# Nanobody mutations at the FliW interface

The target is flagellar assembly factor FliW from Hydrogenibacillus.

Target sequence: MASVDDPVITFRRGLPGFQTYTRWRLFEEAPPFYVLEAAEAPAVALPVANPYAFYPDYAFALPDDVKDRLGPWEAPEDAVVLAVVTVRSPKEASTINLRAPIVVNVRTRLGEQVVLEDVPYSTRMPLFPKRPEPAEGRG

Starting nanobody, numbered sequentially rather than by an antibody scheme: QLQLVESGGGLVQAGGSMRLSCAASGFTGDEYMGWHRQAPGKQRELVAKISGDGTYYDDSVKGRFTISRDNTKNTVYLQMNSLKVEDTAVYYCAAFVSDSTLIRYYWGQGTQVTVSS

Predicted starting complex, target first:
Amino acid sequence: MASVDDPVITFRRGLPGFQTYTRWRLFEEAPPFYVLEAAEAPAVALPVANPYAFYPDYAFALPDDVKDRLGPWEAPEDAVVLAVVTVRSPKEASTINLRAPIVVNVRTRLGEQVVLEDVPYSTRMPLFPKRPEPAEGRG
Amino acid sequence: QLQLVESGGGLVQAGGSMRLSCAASGFTGDEYMGWHRQAPGKQRELVAKISGDGTYYDDSVKGRFTISRDNTKNTVYLQMNSLKVEDTAVYYCAAFVSDSTLIRYYWGQGTQVTVSS
Repeated sequence: MASVDDPVITFRRGLPGFQTYTRWRLFEEAPPFYVLEAAEAPAVALPVANPYAFYPDYAFALPDDVKDRLGPWEAPEDAVVLAVVTVRSPKEASTINLRAPIVVNVRTRLGEQVVLEDVPYSTRMPLFPKRPEPAEGRG
Repeated sequence: QLQLVESGGGLVQAGGSMRLSCAASGFTGDEYMGWHRQAPGKQRELVAKISGDGTYYDDSVKGRFTISRDNTKNTVYLQMNSLKVEDTAVYYCAAFVSDSTLIRYYWGQGTQVTVSS
């Protein structure tokens, strides 16, 4: 079963700004970029990306209730993580929402936006970070 | 302790071949493992992955690169043939972990591959 090629993902709690649309299709534009498109209203679309392509060290805990709602889980590759992007011109002004990732279980075809607490991420992280995290301590 | 160590990178002429190795320790061998690469000024991108469900390759390397795993040595390999200047990048071994406490990648330190014309 392909992780991102399936035509419909069910978001029982909806997606940002479109909570009443629960069925969405994921289209690959050019990795790491994709588009989520509402099945009932194809003009409603969210640009998303694989956040690990831009922030390799991105990490978060999946809350137990979210894990249960998206289950069952059988293997690590069942989890696909997407983050909403705001694409701008020039591309250096683009941002990525790392505070509220979209987690999809590609085995169950269920997805949910997860608002993270107590994390060092914002909804408007630079999509293209200027450099790797420096090892400088406080002086 | 989970650890990934890459080796095998270096300088090669276009059309040549190279094999990268990733020694893995602390992993069970069932993990989603892969090779990613990052060229200057670009984001890190998936090149190839291997799991219990099989293998996957990015379209830009399909037919030229082969990922494999030797569980007796806890080592993942990337055989790279017909190399192009566009393949120049730092190559990272990766393991994706998704469990009840954390979703993340573990990365090696990377190995430079430079393809000259």

All structures and binding outcomes here are computed predictions, not measurements.

## 1. Tyr105 to Phe

What happens when Tyr105, in the nanobody's CDR3, changes to Phe?

Result: The mutant scores below the starting design. Tyr105 rests against target Tyr52, whereas the mutant cannot be placed reliably on FliW. Phe lacks only the hydroxyl, which suggests that this group matters, although the packing contact does not show why.

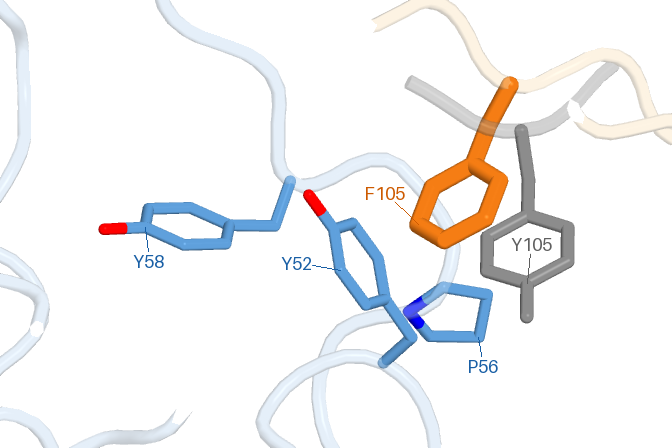
Tyr105 to Phe, overlaid on the earlier pose, with the old side chain gray, the new one orange, and target Tyr52, Pro56 and Tyr58 blue. In every panel, a dashed line is a polar contact in that particular model; the description keeps to bonds found in a majority of the models.

## 2. Ser51 to His

How does Ser51 to His, in CDR2, fare?

Result: This mutation is expected to reduce affinity. Ser51 hydrogen-bonds to target Glu77, and with His the binding arrangement becomes uncertain. The ring may be too bulky to stand in for a small hydroxyl group.

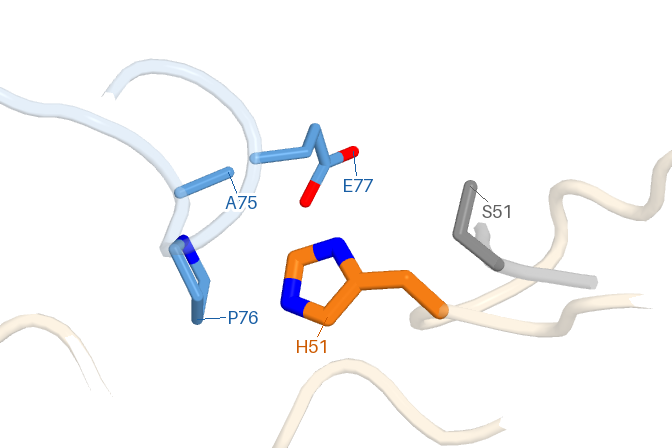
Ser51 to His beside target Ala75, Pro76 and Glu77.

## 3. Ser100 to Gly

What does Ser100 to Gly do in CDR3?

Result: It scores below the starting design. Ser100 only grazes target Lys67, and the mutant yields no dependable complex. So faint a contact explains little, though Gly may make the loop too flexible.

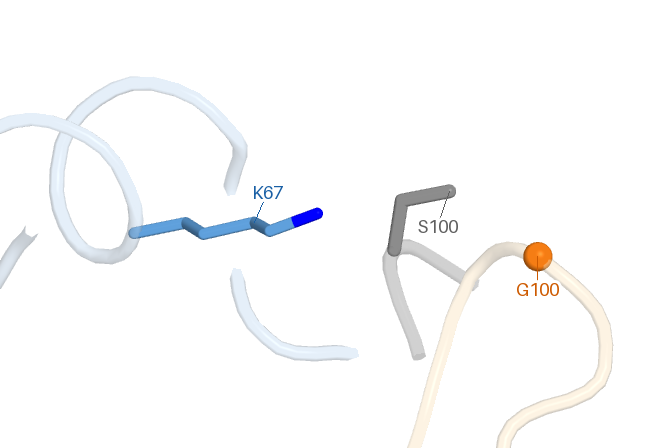
Ser100 to Gly, overlaid on the earlier pose near target Lys67.

## 4. Ser51 to Lys

What is the effect of Ser51 to Lys in CDR2?

Result: Lys is expected to reduce affinity. A positive charge might seem a good replacement for the hydrogen bond to target Glu77, yet no clear binding mode emerges. As with His, size may be the obstacle.

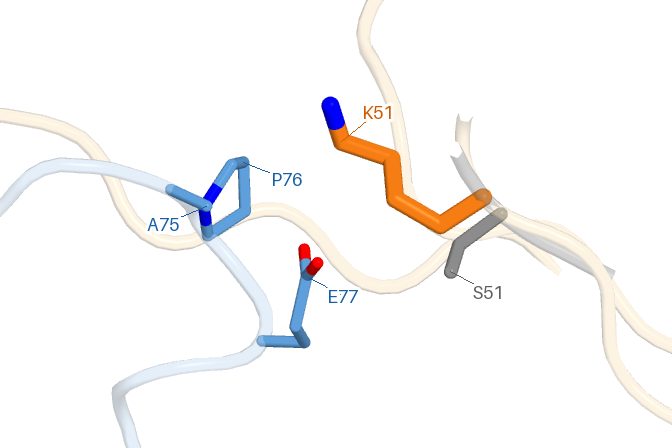
Ser51 to Lys with target Ala75, Pro76 and Glu77.

## 5. Ser98 to Leu

How does the CDR3 mutation Ser98 to Leu compare with the running best?

Result: The mutant scores below it. Ser98 lies against target Pro76, while the Leu mutant's placement is unresolved. Leu suits a proline surface chemically, so the difficulty may be a lack of room.

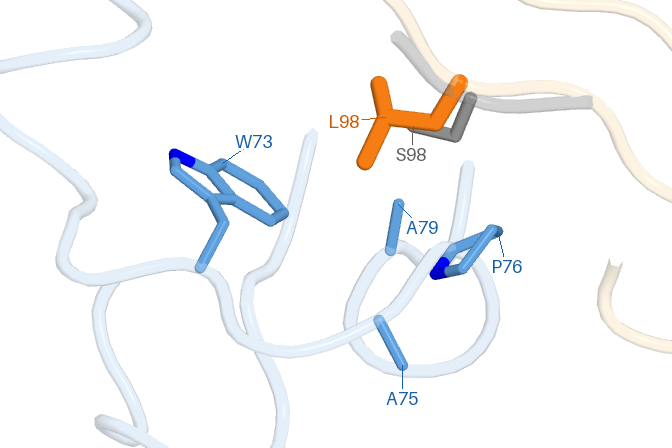
Ser98 to Leu among target Trp73, Ala75, Pro76 and Ala79.

## 6. Thr101 to Trp

What follows from Thr101 to Trp in CDR3?

Result: The mutation is expected to reduce affinity, so the starting design remains the running best. Thr101 just brushes target Ala61, and no trustworthy contacts can be assigned to Trp. Its large ring may disturb how the loop sits.

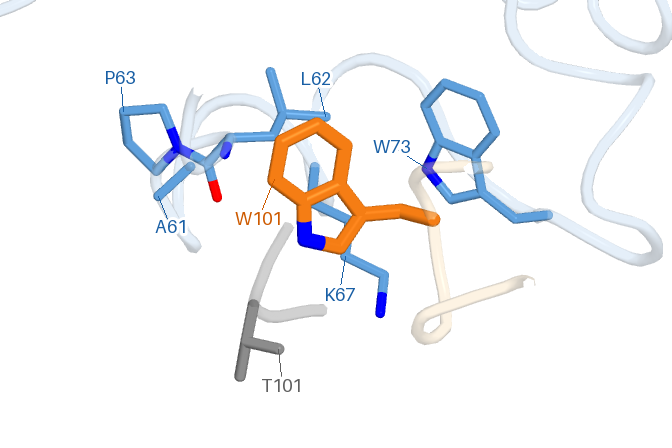
Thr101 to Trp, overlaid on the earlier pose near target Ala61, Leu62, Pro63, Lys67 and Trp73.

## 7. Asp53 to Arg

What happens with Asp53 to Arg in CDR2?

Result: This mutant scores above the starting design and becomes the running best. Asp53 puts a negative charge near the likewise negative target Glu77. Arg instead packs against Glu77 and forms salt bridges with it and with target Asp78. Trading repulsion for attraction appears to outweigh the approach to positively charged target Arg107.

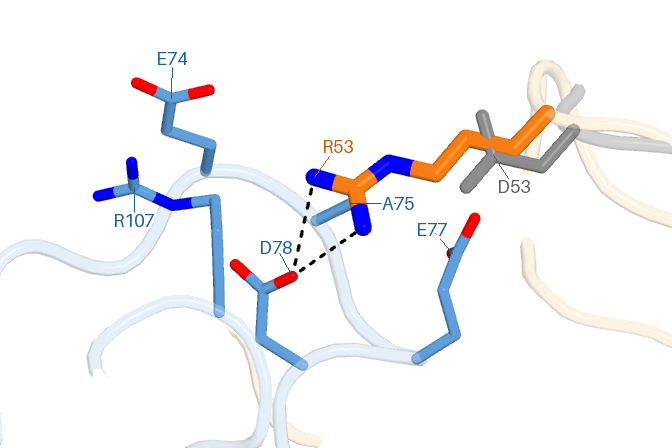
Asp53 to Arg with target Glu77, Asp78 and Arg107.

## 8. Gly52 to Ser

With Arg53 carried forward, how does Gly52 to Ser in CDR2 fare?

Result: It scores about level with the running best, and Gly52 stays. Neither residue keeps a steady contact with FliW in this setting, so the added hydroxyl seems to have no partner.

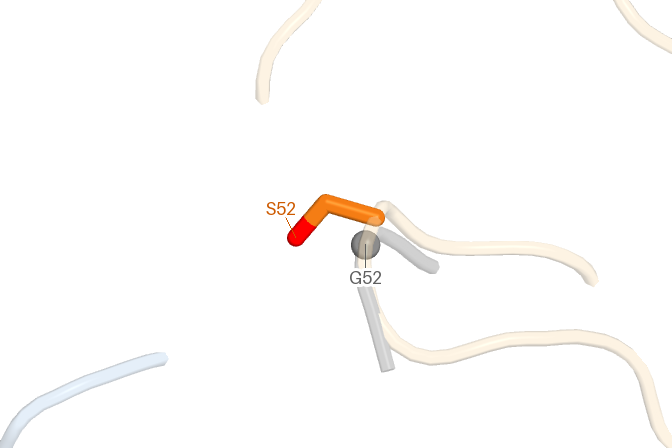
Gly52 to Ser, with no target residue close enough to be drawn.

## 9. Tyr105 to Arg

What does Tyr105 to Arg do in CDR3?

Result: It is expected to reduce affinity sharply. Tyr105 packs against target Tyr52, but the Arg mutant has no convincing fit. A flexible, charged chain is probably a poor substitute for the aromatic ring.

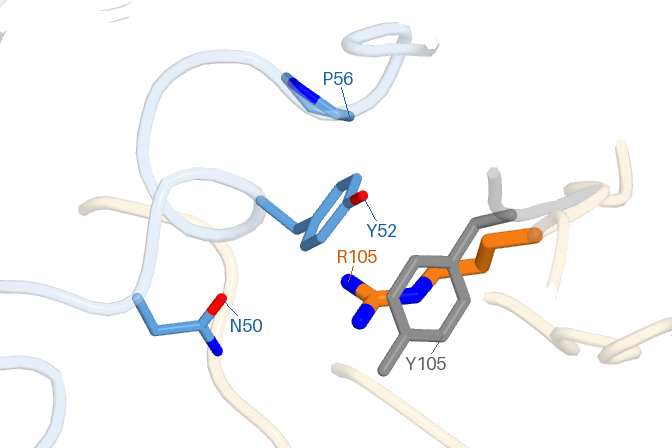
Tyr105 to Arg, overlaid on the earlier pose near target Asn50, Tyr52 and Pro56.

## 10. Arg53 to Met

Where does Arg53 to Met, in CDR2, leave the design?

Result: The mutant scores below the running best. Its contacts are uncertain, but uncharged Met cannot reproduce the salt bridges to target Glu77 and Asp78. Side-chain length alone seems insufficient.

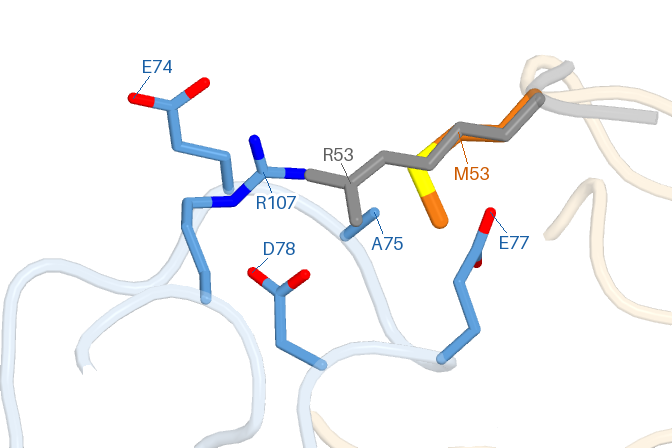
Arg53 to Met near target Glu77, Asp78 and Arg107.

## 11. Tyr105 to Thr

How does Tyr105 to Thr in CDR3 perform?

Result: It scores far below the running best. No reliable complex emerges, and Thr is probably too short to replace the ring's packing against target Tyr52. Taken with the Phe mutant, this suggests that neither a hydroxyl nor a ring is enough by itself.

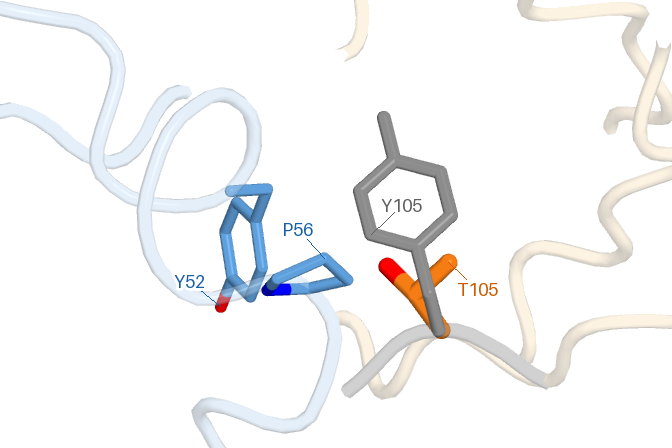
Tyr105 to Thr, overlaid on the earlier pose near target Tyr52 and Pro56.

## 12. Arg53 to Tyr

What is the effect of Arg53 to Tyr in CDR2?

Result: Tyr is expected to reduce affinity. Arg pairs with target Glu77 and Asp78, whereas this mutant's position on FliW is unclear. Bulk and a hydrogen-bond donor apparently do not make up for the missing charge.

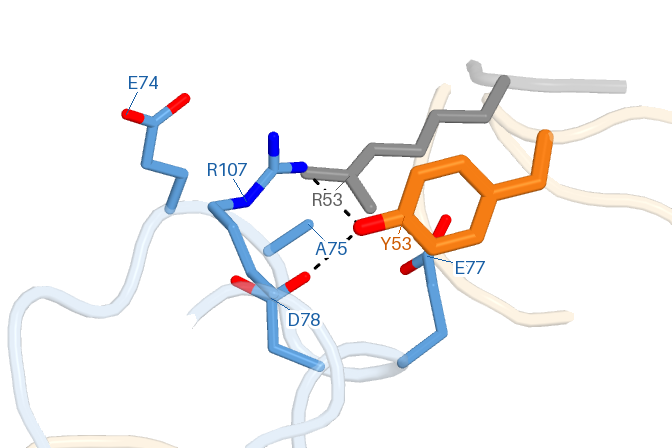
Arg53 to Tyr beside target Glu77, Asp78 and Arg107.

## 13. Phe96 to Val

How does the design respond to Phe96 to Val in CDR3?

Result: The mutant scores far below the running best. Phe96 presses against target Pro76 and Ala79, and with Val the binding geometry is in doubt. Val is also hydrophobic, but probably lacks the reach to cover this nonpolar patch.

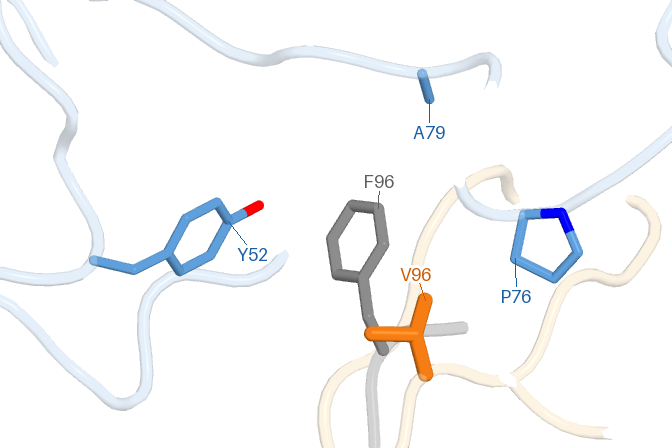
Phe96 to Val, overlaid on the earlier pose near target Tyr52, Pro76 and Ala79.

## 14. Arg53 to Ser

What comes of Arg53 to Ser in CDR2?

Result: This mutation is expected to reduce affinity, so Arg53 stays. Ser hydrogen-bonds to target Glu77, but the salt bridges to Glu77 and Asp78 are gone. Every neutral replacement tried trails Arg, pointing to positive charge as the useful feature.

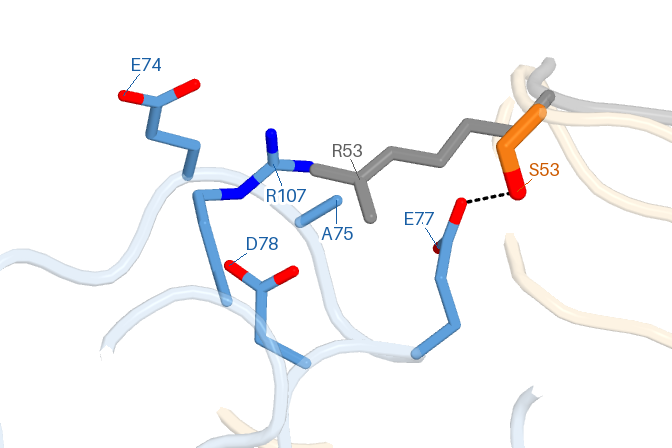
Arg53 to Ser with target Glu77, Asp78 and Arg107.

## 15. Ser51 to Thr

How does Ser51 to Thr in CDR2 compare with the running best?

Result: Thr is expected to enhance affinity and is carried forward alongside Arg53. The hydrogen bond from Ser51 to target Glu77 gives way to packing against that residue, while the backbone of nanobody Gly52 gains a hydrogen bond to it. Unlike His or Lys, Thr adds only a methyl group, which may settle the loop against Glu77 without crowding.

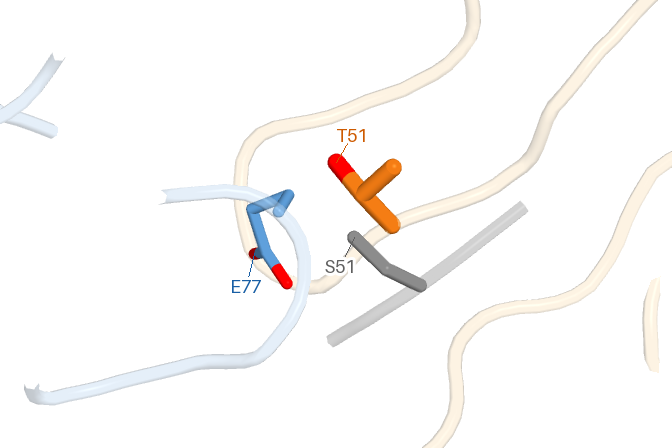
Ser51 to Thr next to target Glu77.

## 16. Ile103 to Gln

What happens with Ile103 to Gln in CDR3?

Result: The mutant scores far below the running best. Like Ile, Gln makes a backbone-to-backbone hydrogen bond with target Phe60 and packs against Phe60 and Leu62. It adds a backbone hydrogen bond to target Tyr52, while nanobody Tyr32 loses its packing against target Pro76. These shifts hardly explain so large a drop, but placing a polar amide against hydrophobic side chains may be costly.

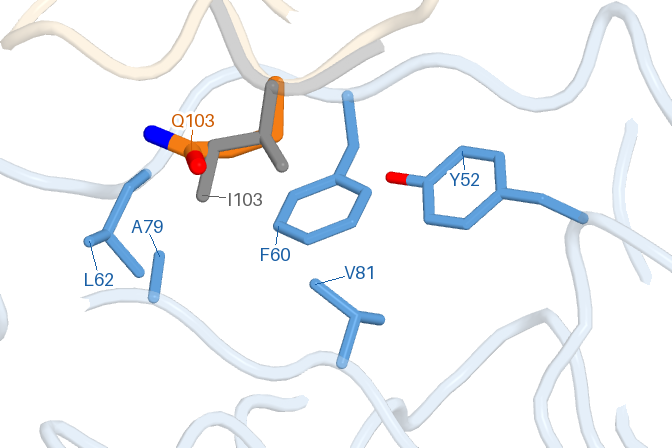
Ile103 to Gln among target Tyr52, Phe60, Leu62, Ala79 and Val81.

## 17. Gly52 to Ser

With Thr51 and Arg53 in place, how does Gly52 to Ser in CDR2 fare?

Result: The mutant scores above the running best and replaces it. Ser52 keeps the backbone hydrogen bond to target Glu77 and adds one from its side chain. The same mutation is neutral beside Ser51, so Thr51 probably brings position 52 within reach of the glutamate. A mutation's value can depend on its neighbours.

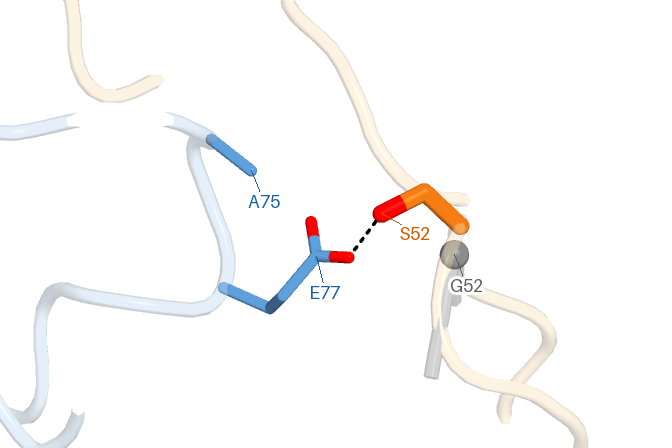
Gly52 to Ser beside target Ala75 and Glu77.

## The best design and what FliW wants

The best design combines Ser51 to Thr, Gly52 to Ser and Asp53 to Arg. It scores far above the starting design, and its interface is predicted with moderate confidence.

Final sequence: QLQLVESGGGLVQAGGSMRLSCAASGFTGDEYMGWHRQAPGKQRELVAKITSRGTYYDDSVKGRFTISRDNTKNTVYLQMNSLKVEDTAVYYCAAFVSDSTLIRYYWGQGTQVTVSS

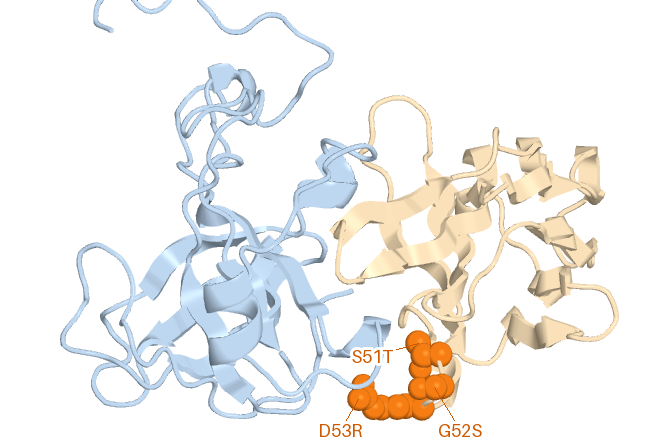
The whole final complex, with FliW pale blue, the nanobody pale orange and the side chains that differ from the start as orange spheres.

Opposite the target's acidic Glu77 and Asp78, the predictions favor a CDR2 with two small hydroxyl-bearing residues followed by a positive charge. Thr51 packs against Glu77, and Ser52 hydrogen-bonds to it. In this final arrangement, Arg53 bonds to Glu77 through its backbone and forms a salt bridge with Asp78.

In CDR3, they favor substantial aromatic or hydrophobic side chains: Phe96 against target Pro76 and Ala79, Ile103 against target Phe60 and Leu62, and Tyr105 against target Tyr52. Replacements at these positions cause the largest predicted losses. Nanobody Tyr32 and Arg104 also touch FliW, and framework residues Gln43, Arg44 and Trp107 together cover target Ala53, Phe54 and Pro56, but no mutant tests their preferences.

The predictions argue against bulky residues at nanobody position 51, an acidic or neutral one at 53, a smaller one at 96, a polar one at 103, and even the conservative Phe at 105. They also favor keeping Ser98, Ser100 and Thr101, where the added bulk or flexibility tried is expected to reduce affinity.